Shaping a nanobody against the protein component of ribonuclease P

Our target is the protein component of ribonuclease P from Cardinium, part of the enzyme that trims precursor transfer RNAs.

Target sequence: MGKNNLPKCHRLTNRKHIKMLFQEGRRLRLHLCSVFYLQKKQEQFRCNQVLFAVSKRHLRSAVQRNKVKRLLREAYRINKYLLDDVLAPTGFAFLIGYVYTGKEEEIHYPILNKAVIRSLQHLSALLSQALY

Starting nanobody sequence: QVQLVESGGGLVQAGGSLRLSCAASRRGPILYVMAWFRQAPGKEREFVAKILDIFDFTTYGDSVKGRFTISRDNAEYLVYLQMDSLKPEDTAVYYCAASTNMRAKDSPSDYDYWGQGTQVTVSS

This is the structural model for those sequences.
Amino acid sequence: MGKNNLPKCHRLTNRKHIKMLFQEGRRLRLHLCSVFYLQKKQEQFRCNQVLFAVSKRHLRSAVQRNKVKRLLREAYRINKYLLDDVLAPTGFAFLIGYVYTGKEEEIHYPILNKAVIRSLQHLSALLSQALY
Amino acid sequence: QVQLVESGGGLVQAGGSLRLSCAASRRGPILYVMAWFRQAPGKEREFVAKILDIFDFTTYGDSVKGRFTISRDNAEYLVYLQMDSLKPEDTAVYYCAASTNMRAKDSPSDYDYWGQGTQVTVSS
């Protein structure tokens, strides 16, 4: 199994957990993206769980909505090692939600990739402070 | 500029039903939360219900829970308030509200945009 795959356990699909993330989680506002996160102990959640979303009202084109979710998912997939490499020693996992907040014409992979990297570095710093 | 226009208000007998609609303009910033508030004469605006665009998560005020249902039509930029089992104390001006903040809750100060209101009167 490659370091950059996104296994099924990493998919945040449980509706009660999604509601908890958006109601109780913290928010990190980044360029073109808001990142919701909630830290949980690993006895409840075996791995980090992530979702990618965009408003249907905001981006009416299904093609563009699917494109931006795919780009965010790819950015997460290739960069998740920034978080995964510090996860095991801490006993914690995150519920994470990426919400695209830009306009249709602002969809740009380099910008989204940078936002995802910055979010993962932020979360890693939160976990790493318990180690150092 | 965001415009919110309510419709569907009117006079109804106690125990009856009424459905309010709110049309939001398509221009302007992203409206993540749509809500209904109401104001009876001499009282403060009271939170009725809200719906979050991303996941259709709904929240209701305690006085209307179980009787009112908020919903929306994404394709038409419409939000509805279905009001069942109406009581005289539901008599108020009902306002549609919207927020660009995904975390908007039950305070009027959380909402950036407001409609002009529609009167609902419930007779005994």

The site on the target has a helix carrying Arg15, Ile18, Lys19, Phe22 and Gln23, strands carrying Arg27, Phe36, Leu51, Ala53 and Val99, and a basic loop that includes Ser55, Arg57, His58 and Arg60. The nanobody meets it mainly through its three binding loops, CDR1, CDR2 and CDR3. Numbering runs sequentially along each chain, not by an antibody scheme.

Every structure and binding effect here is computed rather than measured. Each design makes its swaps on the nanobody that is best so far, and is compared with it.

1. We begin with F57L in CDR2, and computed binding goes up. The nanobody's Phe57 lies against the target's Arg15, Ile18 and Lys19. Leucine keeps Ile18 and Lys19 and trades Arg15 for Phe22, while the nanobody's Thr59 gains a hydrogen bond to the target's Gln23. A smaller hydrophobic side chain may let the loop settle better along the helix. We carry this swap forward.

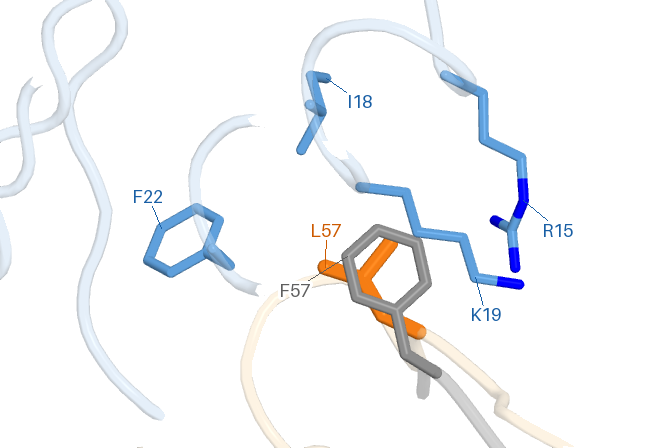
F57L beside the target's Arg15, Ile18, Lys19 and Phe22, with the old side chain gray, the new one orange and target residues blue. Each close-up shows one of several predicted models, with close polar atoms joined by dashes; the discussion ignores those that don't recur across predictions.

2. With D53N+I54V in CDR2, predicted affinity decreases sharply. Beforehand, the nanobody's Asp53 hydrogen-bonds to the target's Ser55, and its Ile54 rests on the target's Phe22, Val54 and Ser55. Afterwards, the complex cannot be modelled reliably. A negative charge and some hydrophobic bulk go together, so we cannot blame either swap alone.

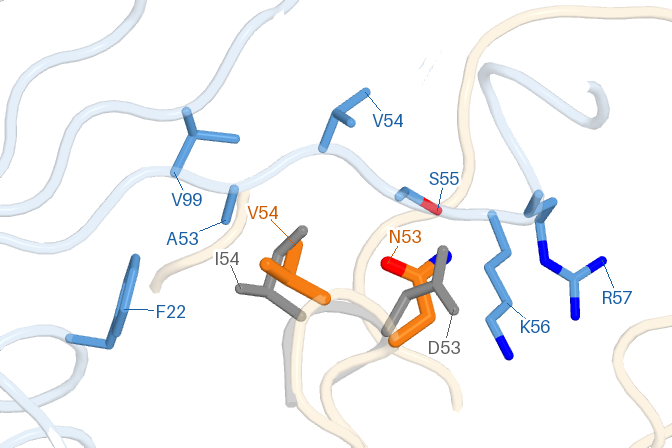
D53N+I54V near the target's Phe22, Val54, Ser55 and Arg57.

3. Y32F, in CDR1, is predicted to be harmful. Tyrosine sits against the target's Ser55, whereas phenylalanine only grazes Ser55, Val99 and Thr101. The sole chemical difference is a hydroxyl, which may help seat the ring beside this polar loop.

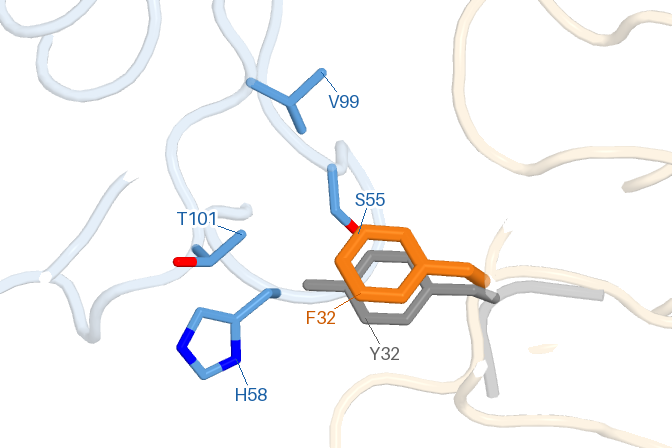
Y32F with the target's Ser55, His58, Val99 and Thr101.

4. Turning to CDR3, M102P+R103M leaves computed binding about level. Proline keeps methionine's contact with the target's Phe36 and exchanges Val99 for Phe22. At nanobody position 103, arginine's hydrogen bond to the backbone of the target's Gly25 gives way to broader packing by methionine. Gains and losses may cancel, and we keep neither swap.

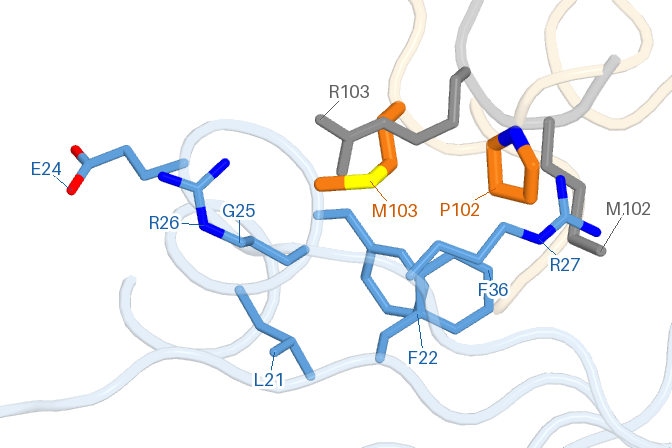
M102P+R103M near the target's Phe22, Gly25, Arg26 and Phe36.

5. For N101D+R103Q, also in CDR3, predicted affinity increases. Aspartate turns asparagine's hydrogen bond with the target's Arg27 into a salt bridge. Glutamine retains arginine's bond to the target's Gly25 backbone and adds one to the Phe22 backbone. Both swaps make the nanobody less positive, which plausibly suits so basic a surface, though we cannot divide the credit. Both stay.

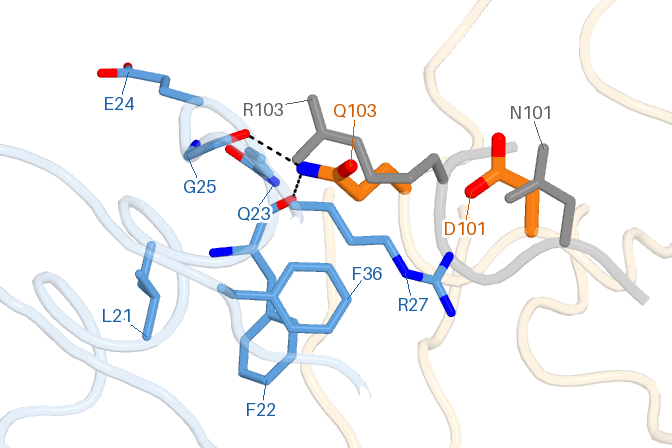
N101D+R103Q with the target's Phe22, Gly25, Arg27 and Phe36.

6. D56M in CDR2 is predicted to be harmless. Aspartate and methionine both hydrogen-bond to the target's Arg15 through their own backbone, which probably explains why the side chain matters little. With nothing gained, Asp56 remains in the nanobody.

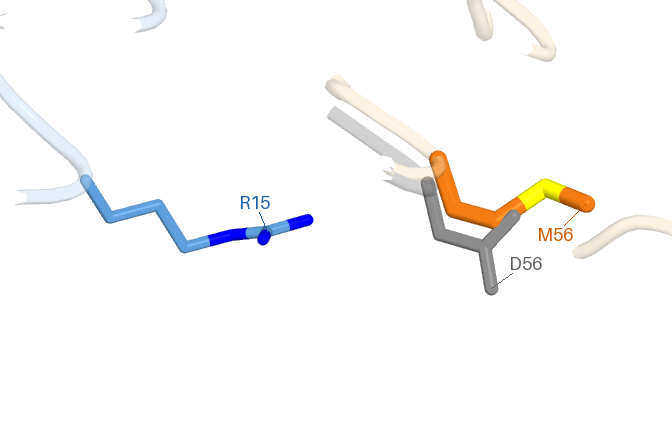
D56M beside the target's Arg15.

7. Next is Y32Q in CDR1, and computed binding goes down. In the best design so far, this tyrosine leans on the target's Ser55 and hydrogen-bonds to His58. Glutamine loses both interactions and merely brushes His58. Polarity without the ring seems insufficient, just as the ring without its hydroxyl does.

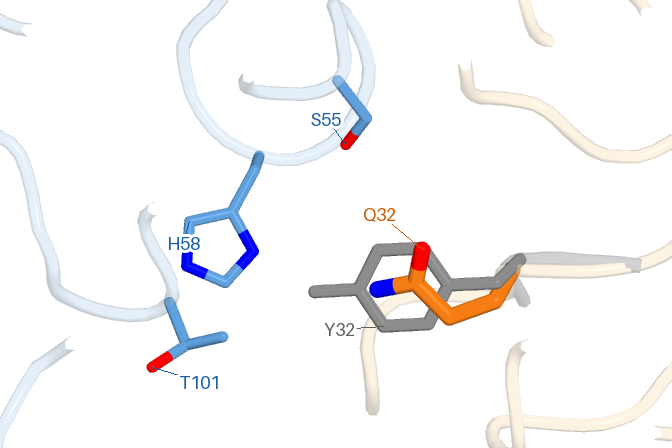
Y32Q near the target's Ser55, His58 and Thr101.

8. L57Y in CDR2 is predicted to be very harmful. Tyrosine keeps leucine's contacts with the target's Ile18 and Lys19, and even adds packing and a hydrogen bond at Arg15. But the nanobody's Phe55 loses its backbone bond to that arginine, and CDR1 loses contacts with the basic loop. Since leucine also outperforms phenylalanine here, a ring may push the nanobody out of register.

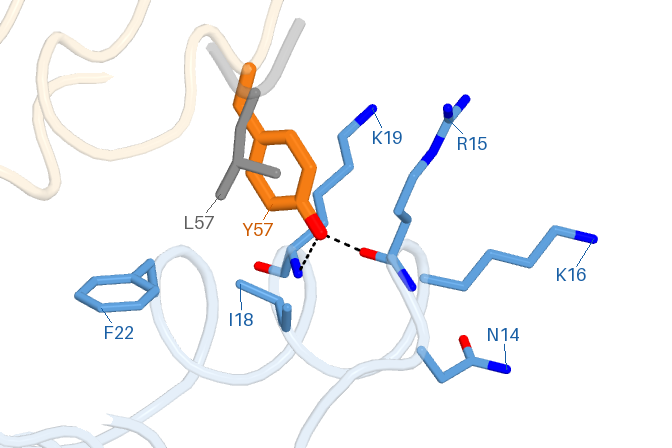
L57Y against the target's Arg15, Ile18, Lys19 and Phe22.

9. Predicted affinity holds steady with D53L+M102L. In CDR2, leucine gives up aspartate's bond to the target's Ser55 and finds no lasting partner. In CDR3, leucine keeps methionine's contacts with the target's Phe36 and Val99 and adds Phe22. The effects could offset each other, or both could be small. Neither swap is kept.

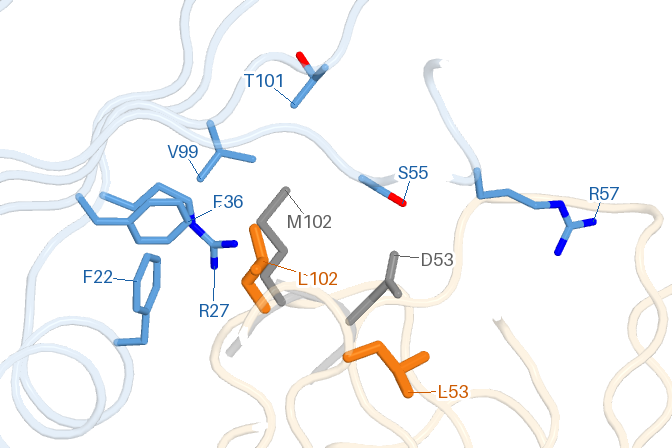
D53L+M102L with the target's Phe22, Phe36, Ser55 and Val99.

10. With I54R in CDR2, computed binding goes down steeply. Isoleucine nestles against the target's Phe22 and Ser55, but with arginine no dependable binding arrangement emerges. A long, positive side chain is probably a poor match for a largely hydrophobic spot on an already basic protein.

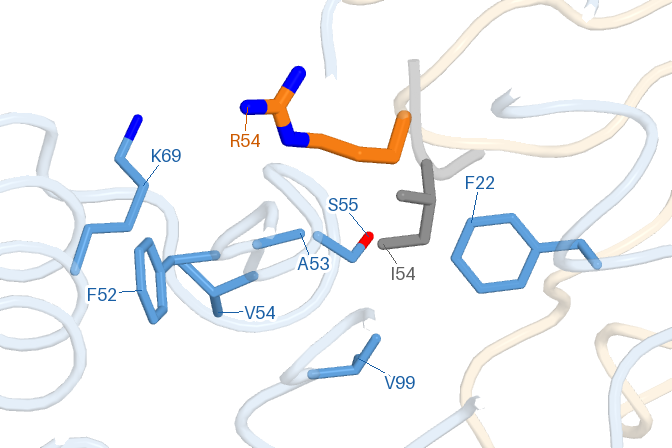
I54R among the target's Phe22, Val54, Ser55, Lys69 and Val99.

11. I30T in CDR1 is predicted to be helpful. Threonine preserves isoleucine's packing on the target's Arg57 and His58 and adds a hydrogen bond to His58, while the nanobody's Tyr32 loses its own bond there. The nanobody's Leu31 and Asp53 also gain contacts with the target's Arg57. A branched side chain with a hydroxyl seems to suit this polar loop, and the swap is adopted.

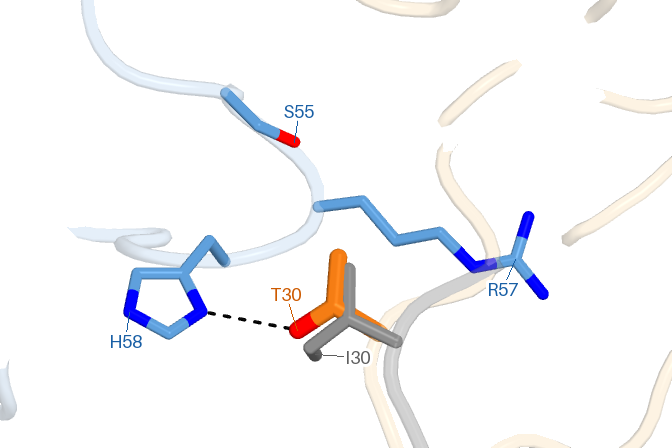
I30T beside the target's Ser55, Arg57 and His58.

12. Predicted affinity decreases with L52I in CDR2. Leucine touches the target's Phe22, and isoleucine makes no consistent contact. The nanobody's Asp53 also loses a bond to the backbone of the target's Arg57. These side chains are isomers, so the likely issue is shape, with isoleucine branching closer to the backbone.

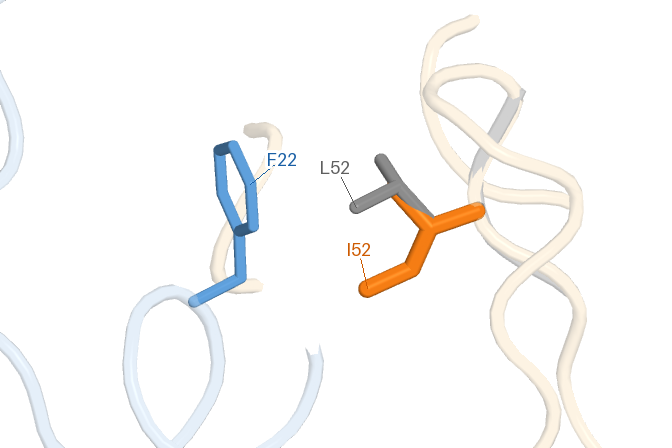
L52I next to the target's Phe22.

13. Now we try V33T+I54L, and computed binding goes up. In CDR1, neither valine nor threonine steadily touches the target. In CDR2, leucine keeps isoleucine's contacts with the target's Phe22 and Ser55 and reaches Val99 instead of Val54, while the nanobody's Phe55 gains contact with Phe22. Better hydrophobic packing is a plausible cause, although an indirect effect of the threonine remains possible. Both swaps go forward.

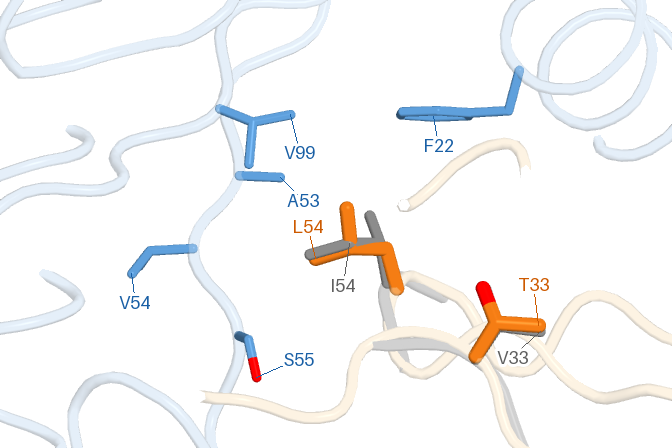
V33T+I54L near the target's Phe22, Val54, Ser55 and Val99.

14. M102I in CDR3 makes little difference to predicted affinity. Isoleucine, like methionine, touches the target's Phe36, but it contacts Phe22 in place of Val99. Together with the earlier proline and leucine, this suggests a position that accepts varied nonpolar shapes. Methionine stays.

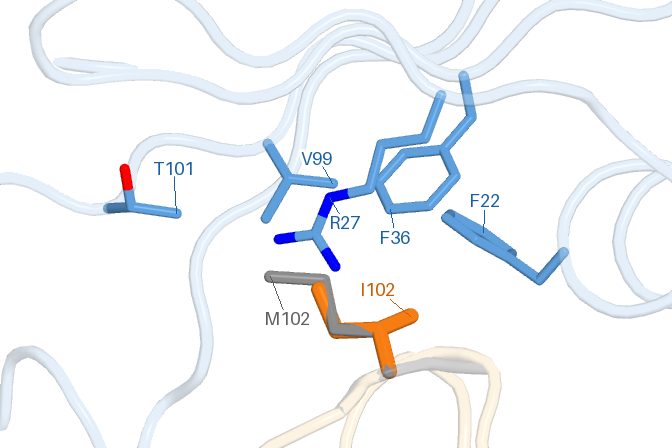
M102I with the target's Phe22, Phe36 and Val99.

15. Under L31F+F55M, computed binding goes down. In CDR1, leucine lies along the target's Arg57, which phenylalanine hardly reaches. In CDR2, methionine preserves the backbone bond to the target's Arg15 and the packing on Ile18 and Leu51, but loses phenylalanine's contacts with Phe22 and Ala53. Either loss could contribute.

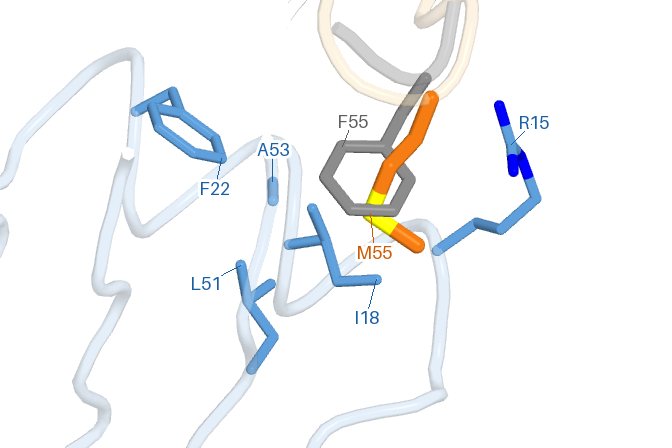
The F55M swap among the target's Arg15, Ile18, Phe22, Leu51 and Ala53.

16. T30S+Y32T in CDR1 brings a large decrease in predicted affinity. Serine loses threonine's hydrogen bond to the target's His58 and only skims Arg57 and His58. The threonine replacing tyrosine no longer reaches the target's Ser55. Shrinking both side chains seems to loosen the hold on the basic loop, though their separate shares are unknown.

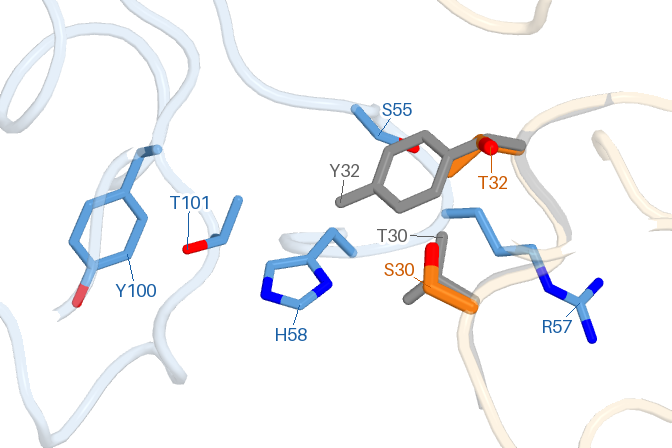
T30S+Y32T near the target's Ser55, Arg57 and His58.

17. F55I in CDR2 is predicted to be strongly harmful. Isoleucine retains the backbone bond to the target's Arg15 and still touches Ile18 and Phe22, but misses Leu51 and Ala53 on the strand. Like methionine, it covers only part of the patch, suggesting that phenylalanine's broad ring is what spans helix and strand.

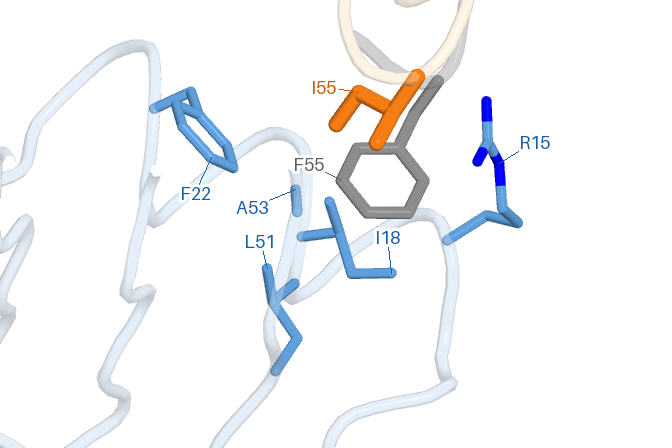
F55I with the target's Arg15, Ile18, Phe22, Leu51 and Ala53.

18. With D53V in CDR2, computed binding is essentially unchanged. Aspartate's hydrogen bond to the target's Ser55 is replaced by valine's packing on Arg57. That bond thus looks dispensable, which casts suspicion on I54V in design 2 without clearing asparagine. The swap is not kept.

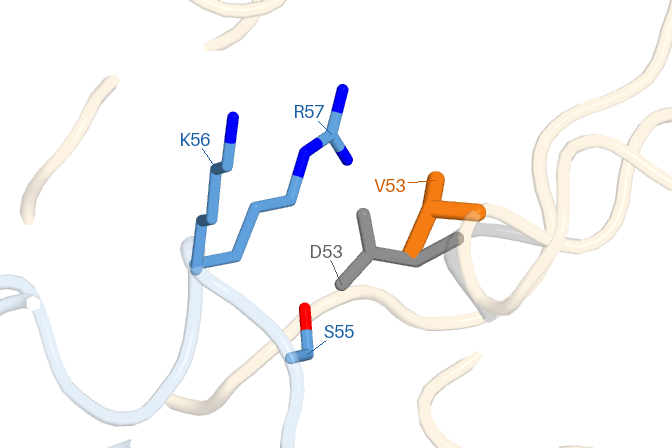
D53V beside the target's Ser55, Lys56 and Arg57.

The best design overall is design 13, which carries I30T+V33T+I54L+F57L+N101D+R103Q. Its predicted binding is far better than that of the starting nanobody, and its interface is modelled with confidence.

Final nanobody sequence: QVQLVESGGGLVQAGGSLRLSCAASRRGPTLYTMAWFRQAPGKEREFVAKILDLFDLTTYGDSVKGRFTISRDNAEYLVYLQMDSLKPEDTAVYYCAASTDMQAKDSPSDYDYWGQGTQVTVSS

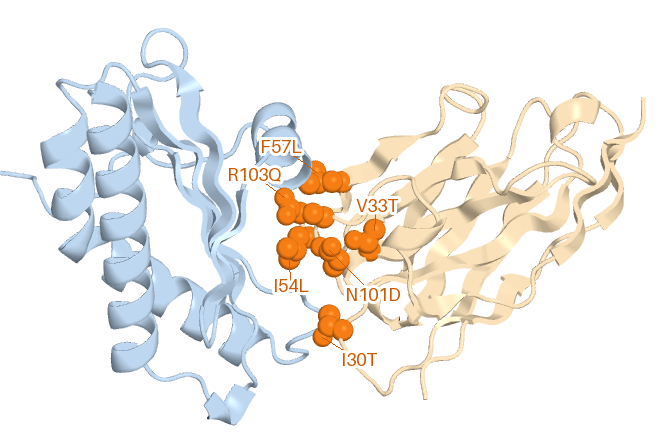
The whole final complex, with the target pale blue, the nanobody pale orange and the side chains that differ from the start as orange spheres.

So what does this target want? The predictions favor a closely fitted hydrophobic CDR2. The nanobody's Phe55 spans the target's Ile18, Phe22, Leu51 and Ala53, and leucines at nanobody positions 52, 54 and 57 gather around the target's Phe22.

On either side, they favor polar partners. In CDR1, a threonine at 30 and a tyrosine at 32 engage the target's basic loop, with Leu31 alongside. In CDR3, the favored pair is an aspartate at 101, facing the target's Arg27, and a glutamine at 103, bonding to the target's backbone. Nanobody positions 53, 56 and 102 appear more forgiving, with 102 tested only with nonpolar side chains.

In the nanobody, the predictions argue against arginine at 54, an aromatic ring at 57, isoleucine at 52, and giving up Phe55 or Tyr32. Shape appears to matter as much as chemical class, and a new contact may be worth little if it displaces those around it.